User: The target is an ester cyclase from Actinomycetes, possibly a single domain of it.

Target sequence: MKDLVVQMISLLSDLVCTIDVGPLVDGDHVVVRWVATGHYGGGMPGAGAPVGREMTFHGTGILRIANDRVIEYWLNADTLDLMTQLPVGAG

Starting minibinder: PSPSKKLAPAYQRQLILFLLEEEEDPEDLELLVRFAERNAEAQGFPPEFLEAVRAIKAAKAAQ

Predicted starting complex, target first:
Amino acid sequence: MKDLVVQMISLLSDLVCTIDVGPLVDGDHVVVRWVATGHYGGGMPGAGAPVGREMTFHGTGILRIANDRVIEYWLNADTLDLMTQLPVGAG
Amino acid sequence: PSPSKKLAPAYQRQLILFLLEEEEDPEDLELLVRFAERNAEAQGFPPEFLEAVRAIKAAKAAQ
């Protein structure tokens, strides 16, 4: 299964992701809220958005850090927000 | 601006490098490299970051 970041870059090839909340740190875990902005590249069949439409969406990441490195992560995107920008089926 | 804003880009850079090291598909690796370059330009990441990105890409191409 492709990673979330790869999936989003496949749809929005010029994706830029910045952190707008955090880092919130507890022990070896770091929580961030991120915002991603890019332009739709036409890679989702049936989507109602034109190629080149600017899209912005948010998500949350939890990172586990060991020896100053990320060793595990969990990323979630606000999928409903994303889907409303790329409606499929009837327009 | 809070101290968390200064720390957040370092964590983002570490995650990007982790994702590059994990990625085995050459097409997806290229997508991640372009993402890393785009974010480095947009956010002014230090040049050491892109050096690391390119080192990972080169190491995987040699496999």

Model: All structures and outcomes here are predicted, not measured, and real binding may differ.

User: Do the binder substitutions L7->Y, Y11->H, L19->I and E21->V impair binding to the target?

Model: Yes, predicted binding is impaired, so the starting design remains the reference. Originally, binder Y11 rests against target P23, V30 and I65, binder L19 meets target V5 and Y73, and binder E21 forms a salt bridge with target R69. This candidate cannot be placed reliably, leaving its contacts and the responsible substitution unknown.

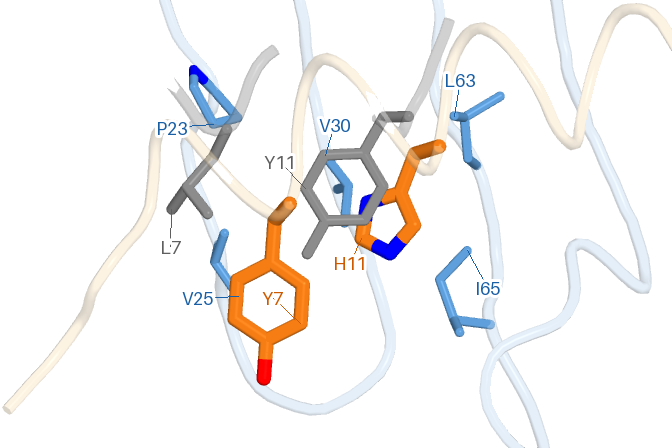
Binder Y11->H and L7->Y are shown with target P23, V30 and I65, with old side chains gray, new ones orange and target residues blue. Dashes in these pictures mark polar contacts in a single prediction; only those that persist from model to model count as bonds in the text.

User: Would the P9->Y variant bind better or worse than the reference?

Model: Far better, by prediction, and it becomes the reference. Binder P9, in the first helix, has no lasting target contact, whereas tyrosine lies against target T18 and I19 and hydrogen bonds to the I19 backbone. The large ring probably extends the interface onto this strand, and removing proline may also help the helix.

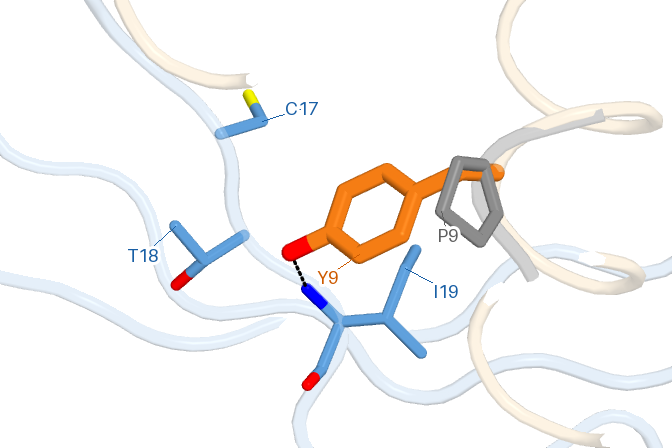
Binder P9->Y is shown with target C17, T18 and I19.

User: Report the expected binding outcome of F35->R relative to the reference.

Model: Likely severely impaired. Binder F35, in the second helix, sits in a hydrophobic patch of target V5, I9, L15 and C17. Arginine instead hydrogen bonds to the backbone of target S10 and L12, and the binder shifts. A charged group seems a poor replacement for the ring on this greasy surface.

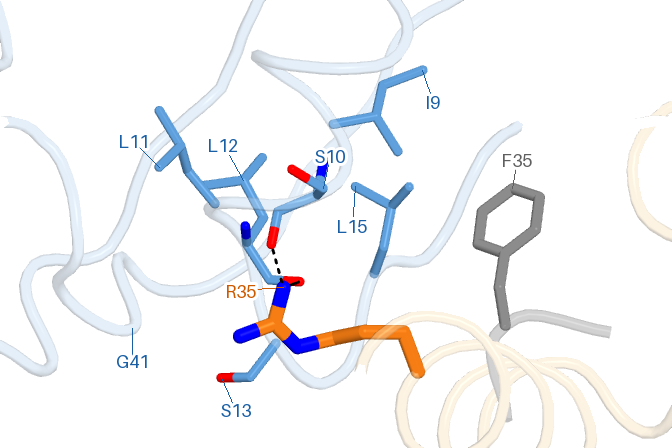
Binder F35->R is shown with target I9, S10, L12 and L15.

User: Do Y11->F and R38->Y make this a weaker binder?

Model: Yes, it is predicted to be weaker. Binder position 11 still meets target V30 and I65, and binder position 38 still meets target D14 and V16, so these contacts explain little. Losing the hydroxyl or the positive charge might matter, but their effects cannot be separated.

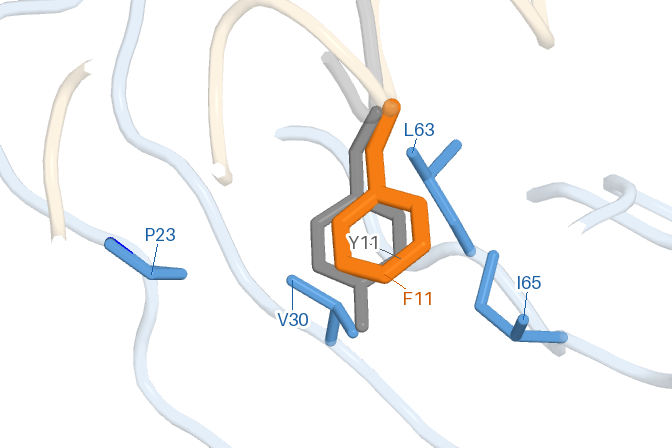
Binder Y11->F is shown with target P23, V30, L63 and I65.

User: Do Y9->L, Y11->F, Q12->S and L19->M impair binding?

Model: Yes, modelled binding is impaired. Binder L9 gives up tyrosine's hold on target T18 and I19, and binder S12 lacks glutamine's hydrogen bond to the target C17 backbone. Binder F11 and M19 find new partners, including target V32 and M1 respectively, which apparently do not compensate.

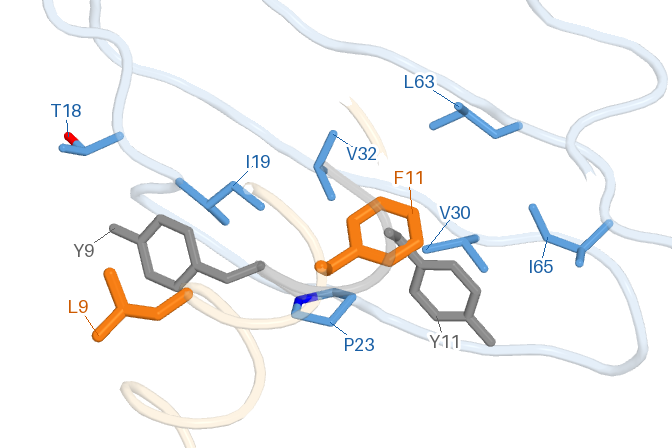
Binder Y11->F and Y9->L are shown with target T18, I19, V30 and V32.

User: Would a candidate with A8->V, F18->I, R38->M and Q43->A bind better or worse?

Model: Worse than the reference, as computed. Binder V8 additionally reaches target V32, but binder I18 loses target I71 and Y73, binder M38 loses target V16, and binder A43 no longer bonds to target C17. Binder Y9 also loses its backbone hydrogen bond. Any of these losses could contribute.

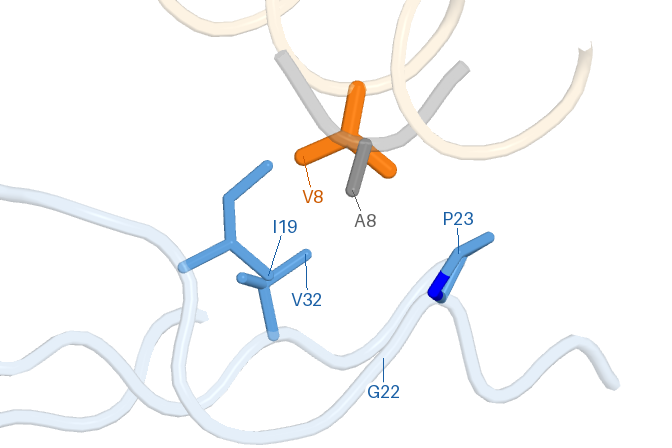
Binder A8->V is shown with target I19, P23 and V32.

User: What is the expected outcome of Q12->M and N39->Q?

Model: Binding is likely improved, and this candidate becomes the reference. Binder M12 trades a hydrogen bond to the target C17 backbone for packing against target C17 and I19. Binder Q39 keeps asparagine's bond to that backbone, while binder R38 takes over bonding to target L15. Methionine plausibly suits its nonpolar neighbours, although neither substitution can be credited alone.

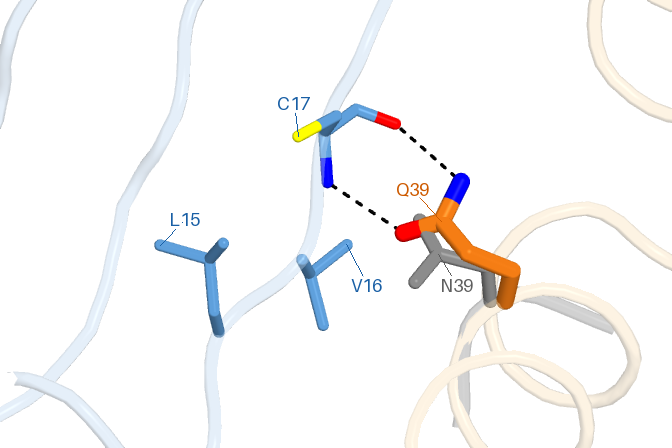
Binder N39->Q is shown with target L15, V16 and C17.

User: Do L7->E and L19->M weaken the binder?

Model: No, predicted binding is essentially unchanged, and the reference stays. Binder E7 still touches target P23, and binder M19 keeps target V5 and Y73. Methionine is a similarly hydrophobic stand-in for leucine, and glutamate's carbon stem may suffice against the proline.

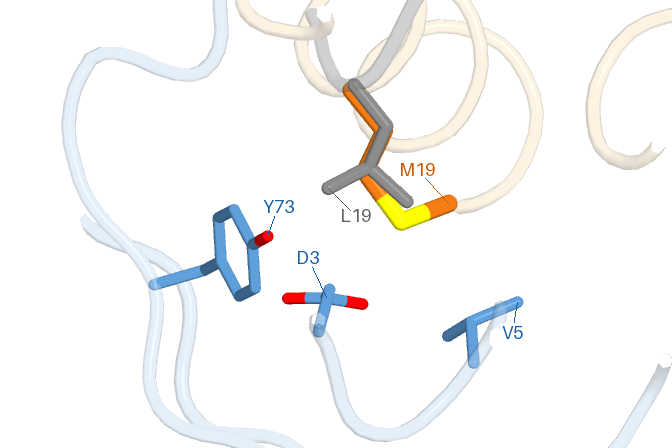
Binder L19->M is shown with target D3, V5 and Y73.

User: Do K5->E, Q14->M, E41->K and Q43->H impair binding?

Model: No, they improve predicted binding, and all four enter the reference. Binder H43 retains the hydrogen bond to the target C17 backbone and adds contact with target T18. Binder M14 settles against target D68, which glutamine only grazes. Binder E5 loses lysine's contact with target I19, and binder position 41 stays unengaged. The added packing may explain the gain, but the charge swaps could also contribute.

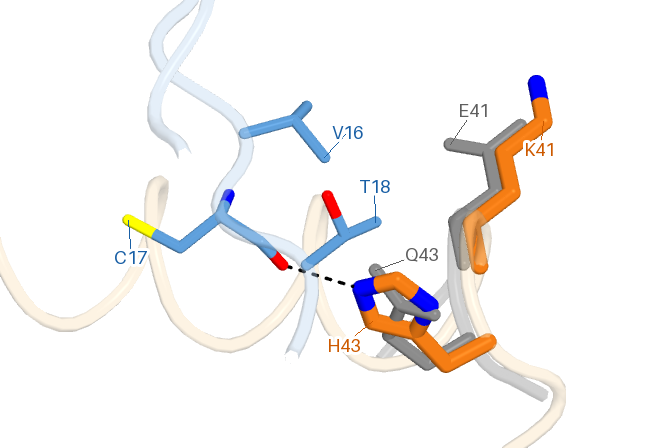
Binder Q43->H and E41->K are shown with target V16, C17 and T18.

User: Would the D25->N variant bind better or worse?

Model: Neither; it is predicted to bind about the same and is not kept. Binder D25 lies in a loop and only brushes target K2, while asparagine makes no persistent contact. This charge appears to contribute little.

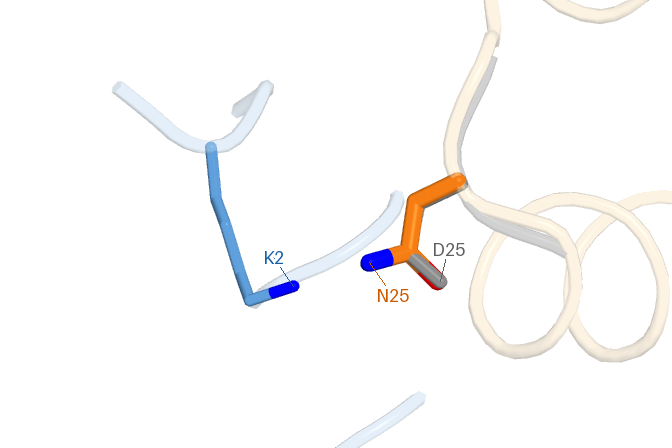
Binder D25->N is shown with target K2.

User: Report the expected outcome of S4->A and Y11->Q.

Model: Likely impaired relative to the reference. Binder position 4 is marginal either way, but binder Q11 keeps only target V30, losing target P23 and I65. The probable cause is that a slender polar side chain covers this hydrophobic surface less well than a ring.

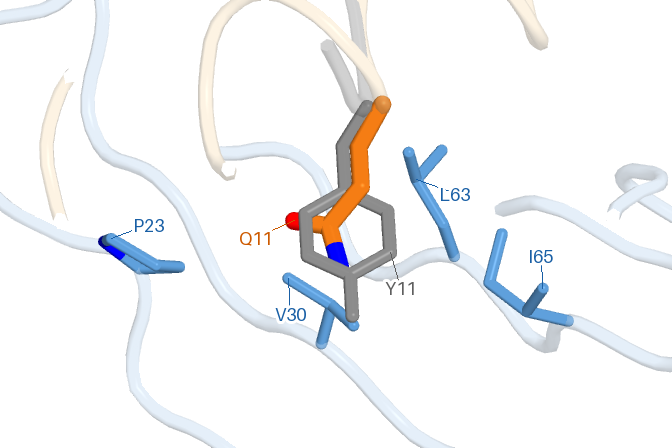
Binder Y11->Q is shown with target P23, V30, L63 and I65.

User: Do Y9->L and Y11->N make the binder weaker?

Model: Yes, much weaker in the prediction. Binder L9 merely skims target I19, with neither the backbone hydrogen bond nor the contact with target T18. Binder N11 reaches target V30 but not P23 or I65. Removing both tyrosines probably loosens the first helix at separate patches.

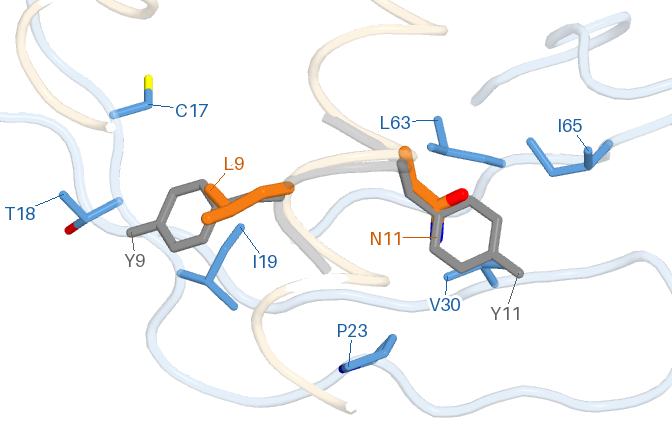
Binder Y11->N and Y9->L are shown with target T18, I19, P23, V30 and I65.

User: Does F35->I impair binding?

Model: Yes, predicted binding is greatly impaired. Binder I35 keeps target I9 and L15 and adds target S13, but no longer reaches target V5 or C17. With arginine also faring badly here, the site seems to need phenylalanine's reach and flat shape as well as its hydrophobicity.

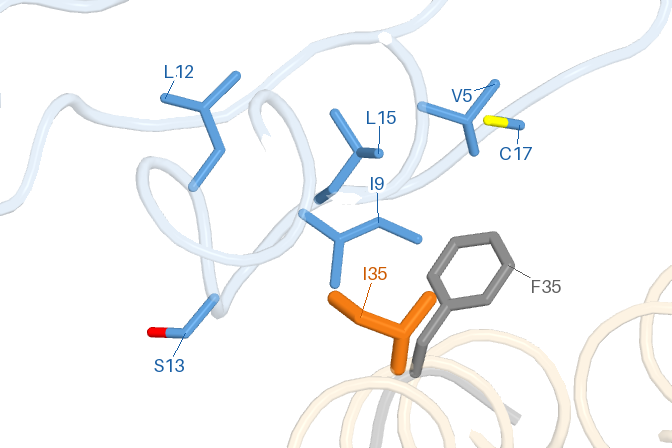
Binder F35->I is shown with target V5, I9, S13, L15 and C17.

User: Would a candidate with Y9->T, M12->K, A42->W and H43->S bind better or worse?

Model: Far worse than the reference, as modelled. Binder T9 and S43 both disengage from the target strand spanning C17 to I19, and binder K12 exchanges methionine's packing for a hydrogen bond to the target C17 backbone. Binder W42 leans on target V16, but that seems too little to offset the losses.

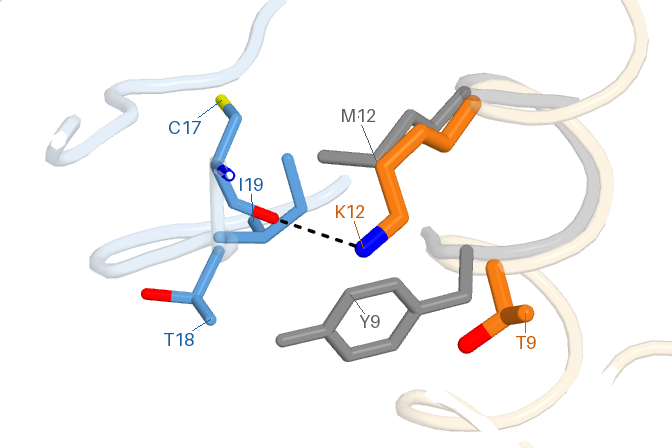
Binder M12->K and Y9->T are shown with target C17, T18 and I19.

User: What binding outcome is expected for Y9->R?

Model: Likely impaired relative to the reference. Binder R9 finds no stable partner, so the packing against target T18 and I19 and the backbone hydrogen bond disappear. Arginine is long and can donate hydrogen bonds, which suggests that tyrosine's rigid ring matters too.

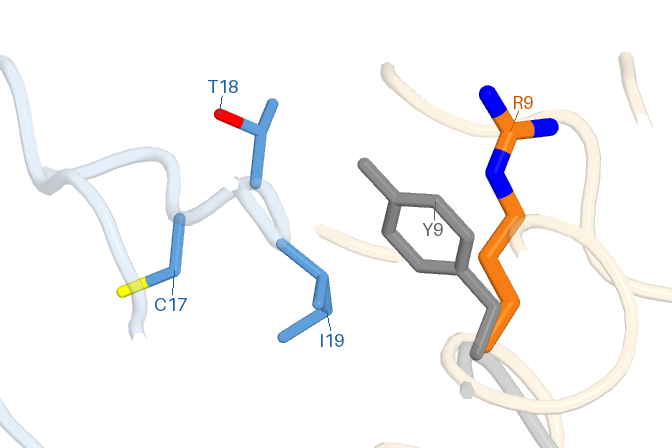
Binder Y9->R is shown with target C17, T18 and I19.

User: Does L7->N make this a weaker binder?

Model: Yes, weaker binding is expected. Binder N7 touches target P23 just as leucine does, so that contact does not explain it, and the earlier candidate carrying glutamate argues against polarity alone. The effect may be indirect, since binder Y9 loses target T18 and its hydrogen bond to target I19, even as binder Y11 gains contacts.

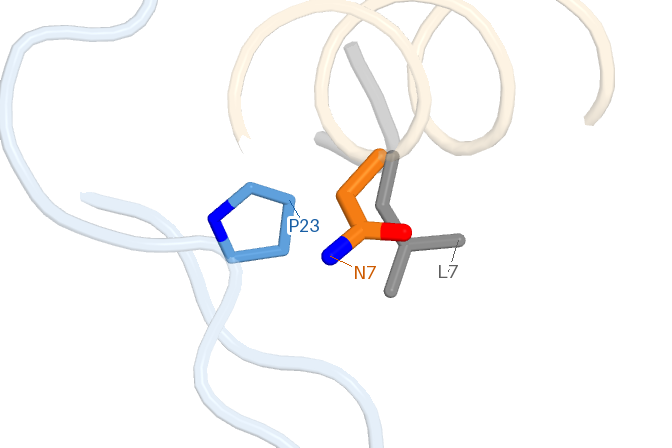
Binder L7->N is shown with target P23.

User: Does L15->M in the binder impair binding?

Model: No; predicted binding is left intact, and the reference is retained. Binder L15 nestles among target L63, V70, Y73 and L75, and methionine keeps all but V70. This hydrophobic patch appears to accept another nonpolar side chain of similar size.

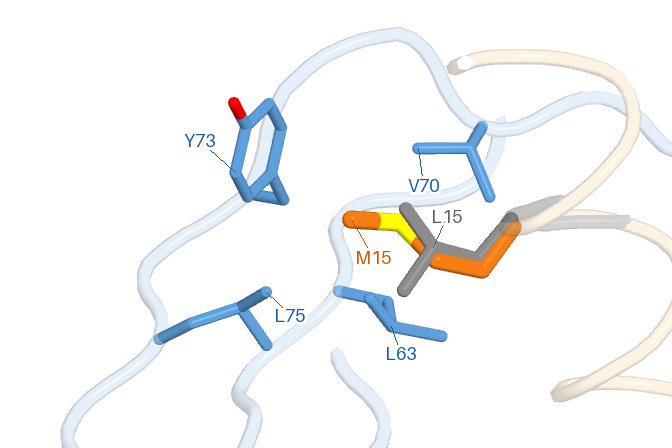
Binder L15->M is shown with target L63, V70, Y73 and L75.

User: Which design is best overall?

Model: The best carries K5->E, P9->Y, Q12->M, Q14->M, N39->Q, E41->K and Q43->H. It is predicted to bind far better than the starting design, with a confidently modelled interface.

Final sequence: PSPSEKLAYAYMRMLILFLLEEEEDPEDLELLVRFAERQAKAHGFPPEFLEAVRAIKAAKAAQ

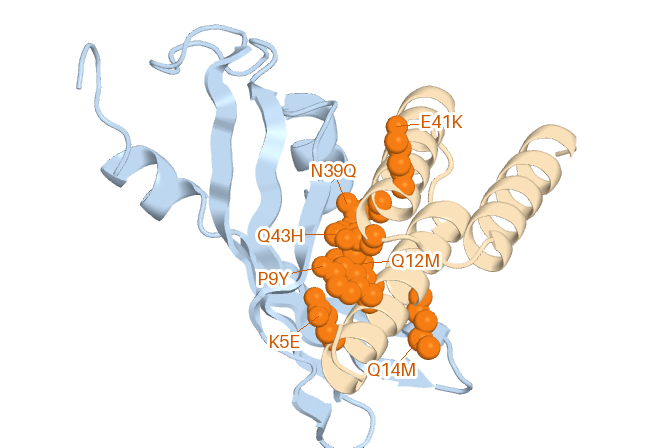
The final complex is shown with the target pale blue, the binder pale orange and side chains that differ from the start as orange spheres.

User: What does this target want from a binder?

Model: The predictions favor aromatic side chains at binder positions 9, 11 and 35: tyrosine against target T18 and I19, tyrosine over target P23, V30 and I65, and phenylalanine among target V5, I9, L15 and C17. Single substitutions support positions 9 and 35, whereas the evidence for 11 comes only from combinations.

Along the target strand around C17, they favor nonpolar packing from binder M12 alongside hydrogen bonds to the backbone from binder Q39 and H43, though each arrives with other changes. Binder positions 15 and 19 face hydrophobic surfaces and appear to accept leucine or methionine.

They disfavor arginine or isoleucine at binder position 35, giving up the tyrosine at 9, smaller polar residues at 11 and asparagine at 7. New contacts elsewhere are not predicted to rescue any candidate that loses one of these aromatic anchors.